# Antibody mutations against an archaeal UBC core domain-containing protein

The target is a UBC core domain-containing protein from Archaea, and the sequence here may cover just one domain.

Target sequence: MSIPSTKPATEQDLFVENDTHGFEEKTEIEAPKMHSVLVDGWPAKAGVGSFGAFSTRIVIKFDSPHPEYGEEFATKHFMFDESQPGLVRWGHDNATMRIQKILEQ

Starting antibody Fv: VH: QVQLKESGPGLVAPSQSLSITCTVSGFSLADSSVSWIRQPPGKGLEWLGVIFFSGVTQYNSAFLSRLSISKDNSKSQVFLKMNSLQTDDTAIYYCVRIRYELLDVWGAGTTVTVSS VL: DVLMTQTPLSLPVSLGDQASISCRSSQSLKFYFLSPMLEWYLQKPGQSPQLLIYKVSKRFSGVPDRFSGSGSGTDFTLKINRVEAEDLGLYYCFQDLQYPDTFGGGTKLEIK

Modelled complex:
Amino acid sequence: MSIPSTKPATEQDLFVENDTHGFEEKTEIEAPKMHSVLVDGWPAKAGVGSFGAFSTRIVIKFDSPHPEYGEEFATKHFMFDESQPGLVRWGHDNATMRIQKILEQ
Amino acid sequence: QVQLKESGPGLVAPSQSLSITCTVSGFSLADSSVSWIRQPPGKGLEWLGVIFFSGVTQYNSAFLSRLSISKDNSKSQVFLKMNSLQTDDTAIYYCVRIRYELLDVWGAGTTVTVSS
Amino acid sequence: DVLMTQTPLSLPVSLGDQASISCRSSQSLKFYFLSPMLEWYLQKPGQSPQLLIYKVSKRFSGVPDRFSGSGSGTDFTLKINRVEAEDLGLYYCFQDLQYPDTFGGGTKLEIK
Repeated sequence: MSIPSTKPATEQDLFVENDTHGFEEKTEIEAPKMHSVLVDGWPAKAGVGSFGAFSTRIVIKFDSPHPEYGEEFATKHFMFDESQPGLVRWGHDNATMRIQKILEQ
Repeated sequence: QVQLKESGPGLVAPSQSLSITCTVSGFSLADSSVSWIRQPPGKGLEWLGVIFFSGVTQYNSAFLSRLSISKDNSKSQVFLKMNSLQTDDTAIYYCVRIRYELLDVWGAGTTVTVSS
Repeated sequence: DVLMTQTPLSLPVSLGDQASISCRSSQSLKFYFLSPMLEWYLQKPGQSPQLLIYKVSKRFSGVPDRFSGSGSGTDFTLKINRVEAEDLGLYYCFQDLQYPDTFGGGTKLEIK
């Protein structure tokens, strides 16, 4: 078995290119490129950005449905813990996630 | 049993300040965010702002200059302060718990009337 | 700000009727591969609002399956398959994609 190379994710590691708010009426809208991560060891894609809105948020798309969060989760309020690399806090039930960015070879 | 209870002054004169206390039970303010929403008589709901679990706030820009939200986690209280009240600030004021980004539990509301 | 426009303003029904409430946003609520952050609330007479539907179509805990939501982009609909007396009141749509969060103007579901 192979364990991917990872590092604790910083907020900047997860930035995505901002999409323009108020997309023109087009038939196709491409999602921002997200970063491969492990969220508490669970494989996912993650990004920090506007995702077509004015407010910055963190977005997580799990590769397989997470027991608590399902297939996807997003929040406008989150913070990376200053003292614990890769730890992100959200505003419900003292929830945290430890995010590791998967390094490309 | 999660509850939020607003307590406010009832009647306030124009140009004065409003202070409302939201006392919560059944959950911790260190772990949950709280929004303030109001409902003027015969009108719809208006979002005022939010205080996140961390203490960070976000306000509706229409109220930014005169609205302040704060909390005391140890007392399980969230505070709303609004300055320079006018008669159109008459409304029912609600505090609302946010969980999983949803307005899942609402207080019963407190009526504030702005009148001379 | 995202303006949320609801129609009709008043919806008179008989018990057992199907009801349909429309919500239109002034800006697209598209959220790429994610469900739009569009919710529906019911305020029964003399009560605080309560959450019914989130992410356009997902029923909140305890909400009967006669409630359903649909829509995308700027157009969203709440349907009630068979209206019961406990369903009467004010319905609000709500967007939580852009600050400030905004509610629709409300739809009063009432007896004919």

The site consists mostly of loops and strands. The heavy chain (HC) faces the region around target His77, Trp90 and His92, while the light chain (LC) faces target Phe51, Val59 and Lys76. Binder residues are labelled HC or LC, and all others belong to the target. Numbering is sequential along each chain.

All structures and binding changes here come from a model's predictions, not from measurements.

## Trial 1: LC Tyr99 to Arg

The LC Tyr99 to Arg variant's predicted binding parallels that of the parent, meaning the best design so far. The tyrosine rests against Ser55 and Lys76, whereas arginine meets Phe54 and sits near the like-charged Arg57. New HC contacts with Lys76 may compensate. The starting design remains the parent.

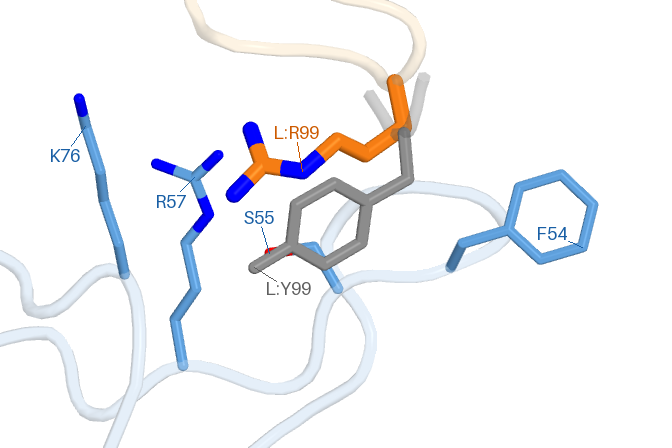
LC Tyr99 to Arg near Phe54, Ser55, Arg57 and Lys76, with the old side chain gray, the new one orange and target residues blue. Only one of the repeated predictions is pictured each time, with dashes for its possible hydrogen bonds; only those that persist from model to model count as bonds in the text.

## Trial 2: HC Asp31 to Thr, LC Asp96 to Glu

Together, HC Asp31 to Thr and LC Asp96 to Glu do essentially nothing to predicted binding. Threonine keeps the backbone hydrogen bond with His92 but leaves Asp93 and Asn94. The longer glutamate keeps a backbone bond to Lys76 but loses the salt bridge. Neither is kept.

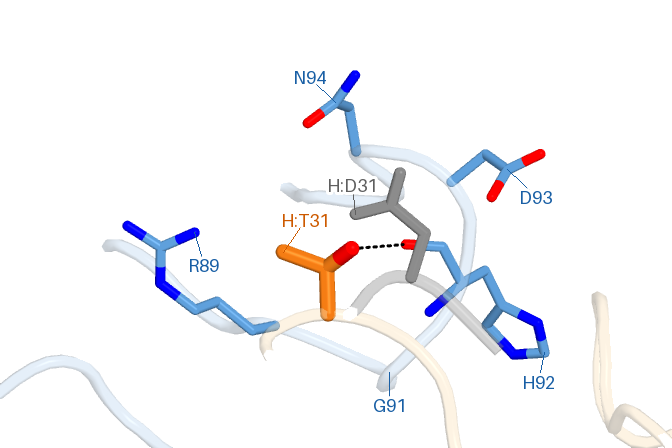
HC Asp31 to Thr near His92, Asp93 and Asn94.

## Trial 3: HC Asp31 to Glu, LC Phe33 to Ala

HC Asp31 to Glu with LC Phe33 to Ala leaves predicted affinity as is. Glutamate preserves the His92 backbone bond but brings its charge close to Asp93. Alanine gives up the ring's contacts with target Ala31, Met34 and Val59 and only grazes Lys61, which suggests that this ring is dispensable. The parent stands.

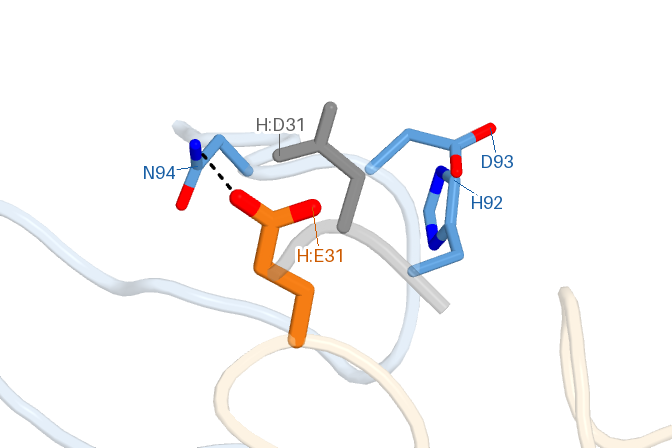
HC Asp31 to Glu near His92, Asp93 and Asn94.

## Trial 4: HC Arg99 to Glu

With HC Arg99 to Glu in place, the binder is predicted to outbind the parent. Arginine merely lies against His92, while glutamate also hydrogen bonds to it. A carboxylate can accept a bond from the histidine ring, which plausibly explains the gain, although contacts shift elsewhere too, including a new bond from HC Ser33 to His77. This variant becomes the parent.

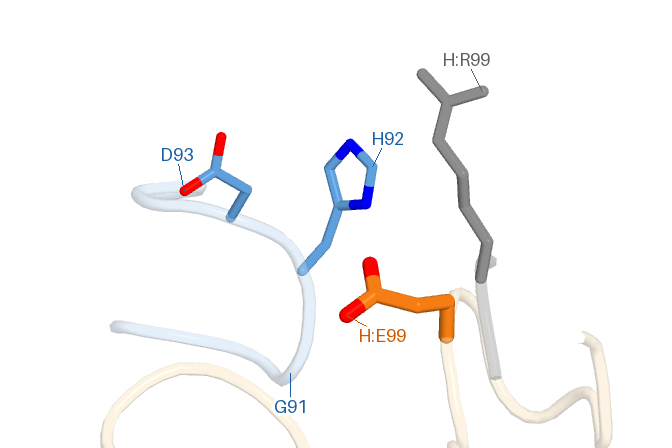
HC Arg99 to Glu near Gly91, His92 and Asp93.

## Trial 5: HC Phe52 to Leu, LC Phe31 to Trp

The prediction is that HC Phe52 to Leu with LC Phe31 to Trp leaves binding unchanged. Leucine takes over the contact with His77. Tryptophan stays against Phe51 and Phe54, trading Arg57 for Val59. Both positions seem to accept another hydrophobic side chain, but neither mutation is kept.

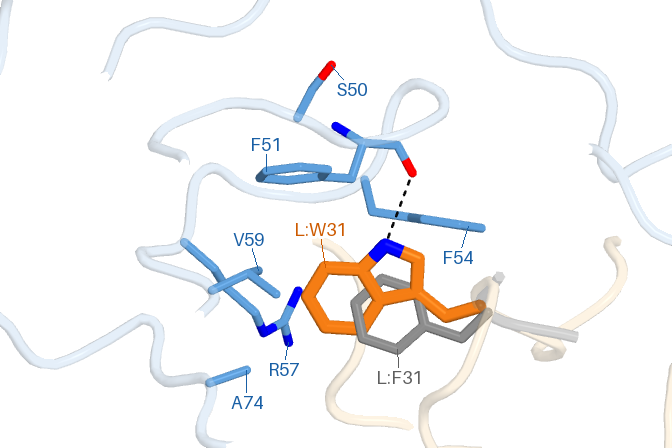
LC Phe31 to Trp near Phe51, Phe54, Arg57 and Val59.

## Trial 6: LC Leu34 to Ile, LC Tyr99 to Asp

The form carrying LC Leu34 to Ile and LC Tyr99 to Asp is expected to grip the target about as tightly as the parent. Isoleucine retains Glu72 and Ala74 but loses Val59. Aspartate adds hydrogen bonding to Ser55 and a salt bridge to Lys76, where tyrosine simply touched them. The cost of shedding water may offset these polar gains. The parent is retained.

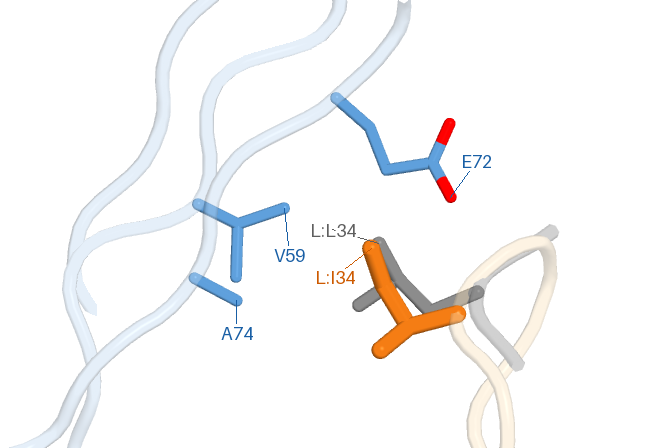
LC Leu34 to Ile near Val59, Glu72 and Ala74.

## Trial 7: HC Ser54 to Val, HC Glu101 to His

The variant with HC Ser54 to Val and HC Glu101 to His underperforms the parent in predicted binding. Valine makes fuller contact with Met79 than serine does. Histidine, however, loses glutamate's hydrogen bonds to Thr75 and the Lys76 backbone, and only brushes Ala74 and His77. That is the likelier cause, though it is not isolated. Both are dropped.

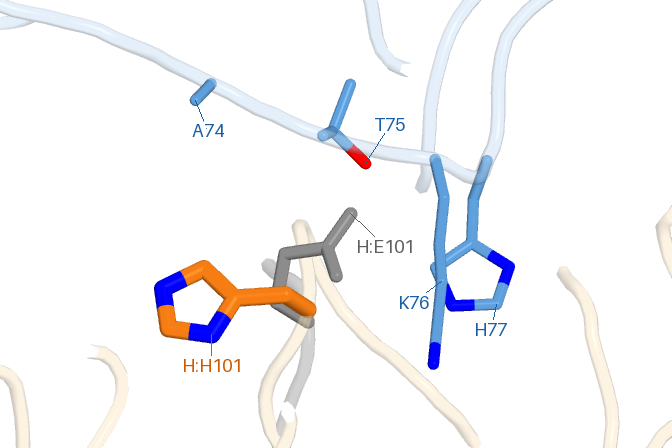
HC Glu101 to His near Ala74, Thr75, Lys76 and His77.

## Trial 8: HC Phe53 to His, LC Leu29 to Phe

The computed effect of HC Phe53 to His with LC Leu29 to Phe is to reduce binding. The smaller, more polar histidine keeps His77, Phe78 and Met79 but loses Arg89, Trp90 and Gly91, and HC Asp31 and HC Tyr100 lose their bonds to His92. LC position 29 has no stable target contact either way, so suspicion falls on the HC mutation. Neither is kept.

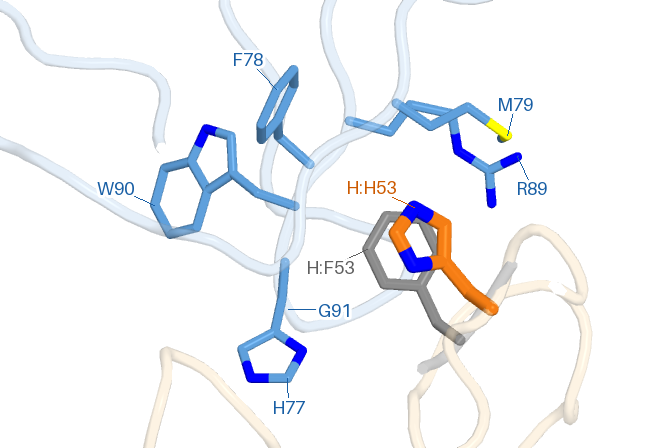
HC Phe53 to His near His77, Met79, Arg89 and Trp90.

## Trial 9: HC Ser33 to Gly, HC Phe52 to Tyr

HC Ser33 to Gly with HC Phe52 to Tyr weakens predicted affinity. Glycine removes serine's hydrogen bond to His77, while tyrosine touches His77 as phenylalanine does. A more flexible loop, the missing bond or the added hydroxyl could each contribute. The parent stands.

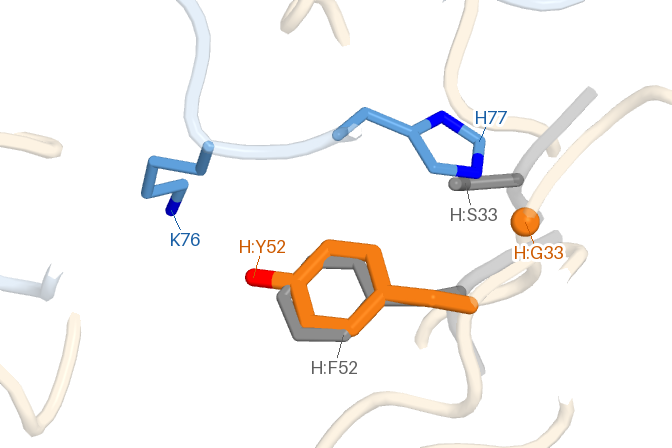
HC Phe52 to Tyr and HC Ser33 to Gly near Lys76 and His77.

## Trial 10: LC Phe31 to Tyr, LC Tyr32 to Phe

With LC Phe31 to Tyr and LC Tyr32 to Phe in place, modelled binding appears to match the parent. The first ring loses Phe54 and the second loses target Glu30 and Ala31, but both stay against Phe51. Hydroxyl placement seems to matter little here, and the swap is not kept.

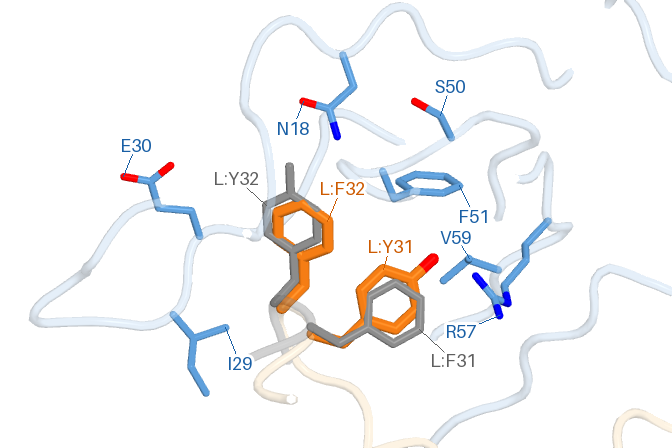
LC Tyr32 to Phe and LC Phe31 to Tyr near Glu30, Phe51 and Arg57.

## Trial 11: HC Ser33 to Asp, LC Asp101 to Tyr

The prediction is that HC Ser33 to Asp with LC Asp101 to Tyr strengthens binding. The new aspartate gives up the His77 bond and just grazes Gly91, but HC Ser54 now bonds to His77 and HC Val56 leans on it. Tyrosine replaces a salt bridge to Lys76 with packing, which suits lysine's long hydrocarbon stem. Either mutation could be responsible, and both enter the parent.

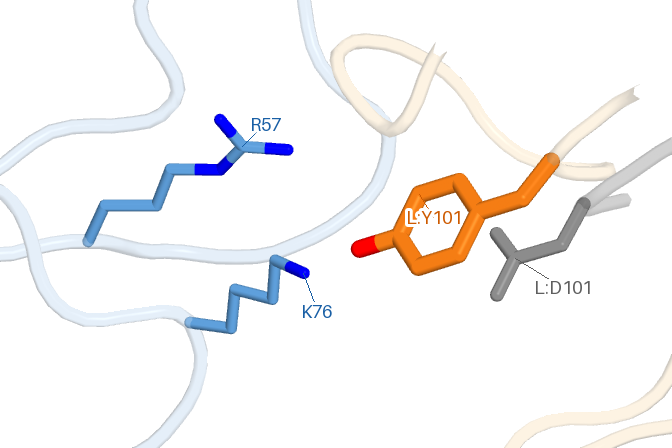
LC Asp101 to Tyr near Arg57 and Lys76.

## Trial 12: LC Tyr99 to Val

The LC Tyr99 to Val form is expected to grip about as tightly as the parent. The tyrosine now only skims Ser55, and valine only skims Phe54, so the position looks peripheral. A new salt bridge from HC Glu101 to Lys76 brings no net benefit, and the mutation is dropped.

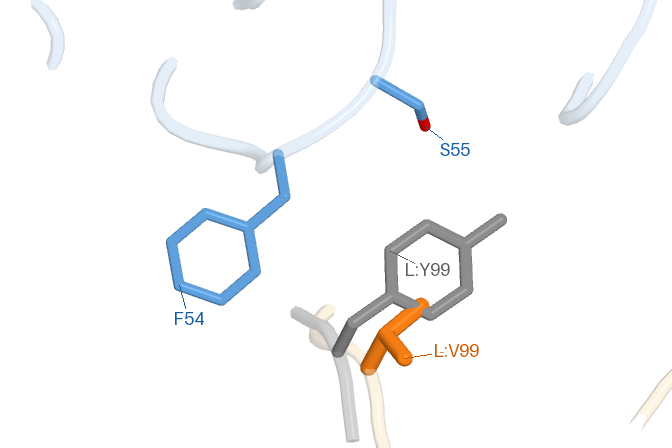
LC Tyr99 to Val near Phe54 and Ser55.

## Trial 13: LC Asp96 to Asn, LC Tyr101 to Pro

The variant with LC Asp96 to Asn and LC Tyr101 to Pro falls far below the parent in predicted binding. Both parent residues contact Lys76, the aspartate through a salt bridge. The variant cannot be placed reliably, so its contacts are unknown. Trial 2 tolerates losing that bridge, which hints that removing the charge, losing the ring or constraining the backbone with proline matters more. Both are discarded.

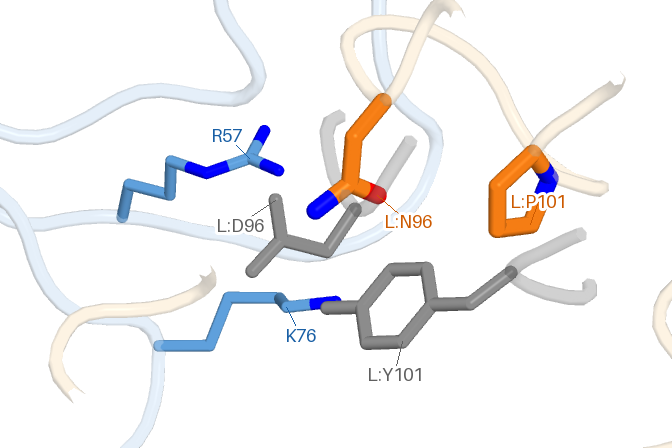
LC Asp96 to Asn and LC Tyr101 to Pro near Arg57 and Lys76.

## Trial 14: HC Phe53 to Lys

The computed effect of HC Phe53 to Lys is to reduce binding sharply. The parent's ring nestles between the His77 to Met79 and Arg89 to Gly91 segments, while the variant yields no trustworthy bound structure. Lysine probably cannot replace that broad nonpolar surface, and it would bring positive charge near Arg89. Phenylalanine stays.

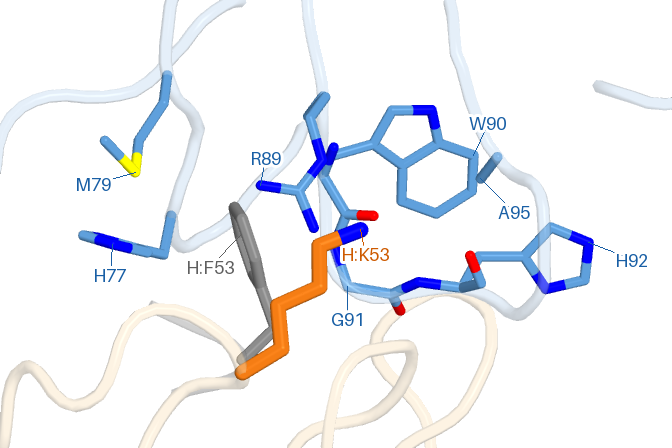
HC Phe53 to Lys, laid onto the parent's pose, near His77, Met79, Arg89 and Trp90.

## Trial 15: HC Asp31 to Gln, LC Leu34 to Met

HC Asp31 to Gln with LC Leu34 to Met improves predicted affinity. Glutamine sacrifices a salt bridge to Arg89 but removes the like charge beside Asp93, keeps the His92 backbone bond and adds one to the Asn94 backbone. Flexible methionine keeps Val59 and Glu72 and also reaches Phe73. Either may supply the gain, and both are carried forward.

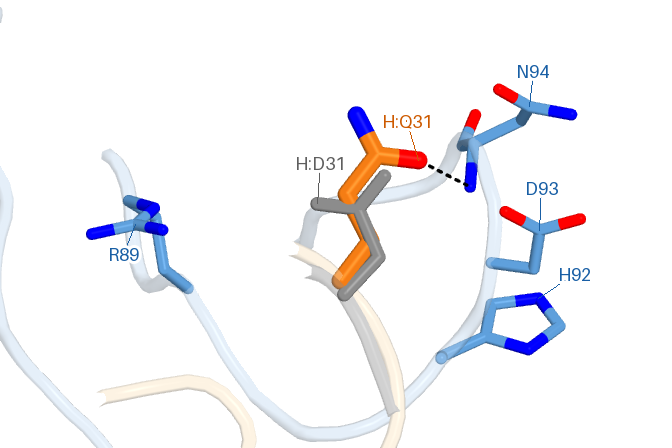
HC Asp31 to Gln near Arg89, His92, Asp93 and Asn94.

## The resulting design

The best design combines HC Asp31 to Gln, HC Ser33 to Asp, HC Arg99 to Glu, LC Leu34 to Met and LC Asp101 to Tyr. Its predicted binding is far better than the starting design's, with moderate confidence in the modelled interface.

Final sequence: VH: QVQLKESGPGLVAPSQSLSITCTVSGFSLAQSDVSWIRQPPGKGLEWLGVIFFSGVTQYNSAFLSRLSISKDNSKSQVFLKMNSLQTDDTAIYYCVRIEYELLDVWGAGTTVTVSS VL: DVLMTQTPLSLPVSLGDQASISCRSSQSLKFYFMSPMLEWYLQKPGQSPQLLIYKVSKRFSGVPDRFSGSGSGTDFTLKINRVEAEDLGLYYCFQDLQYPYTFGGGTKLEIK

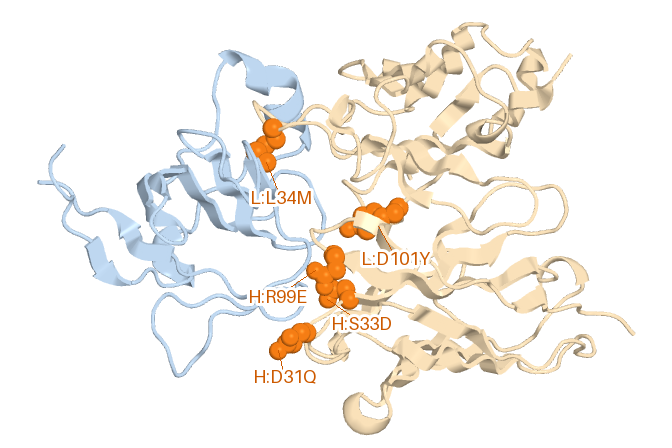
The final complex, with the target pale blue, the binder pale orange and the mutated side chains as orange spheres.

## What this target wants

The predictions favor phenylalanine at HC position 53, against Met79 and Trp90, and hydrogen bond partners for His92 from HC Glu99 and HC Tyr100. HC Glu99 is the only gain traced to a single mutation. Around Lys76 they favor keeping HC Glu101, LC Asp96 and LC Tyr101, a mix of acidic and aromatic side chains.

Neutral, polar HC Gln31 and flexible, hydrophobic LC Met34 are favored as a pair, as are HC Asp33 and LC Tyr101. LC positions 31 and 32 accept alternative aromatic rings against Phe51, and LC position 99 tolerates varied chemistry.

The clearest thing to avoid is lysine at HC position 53. On paired evidence, the predictions also disfavor histidine at HC position 53 or 101, HC Gly33 with HC Tyr52, and especially LC Asn96 with LC Pro101.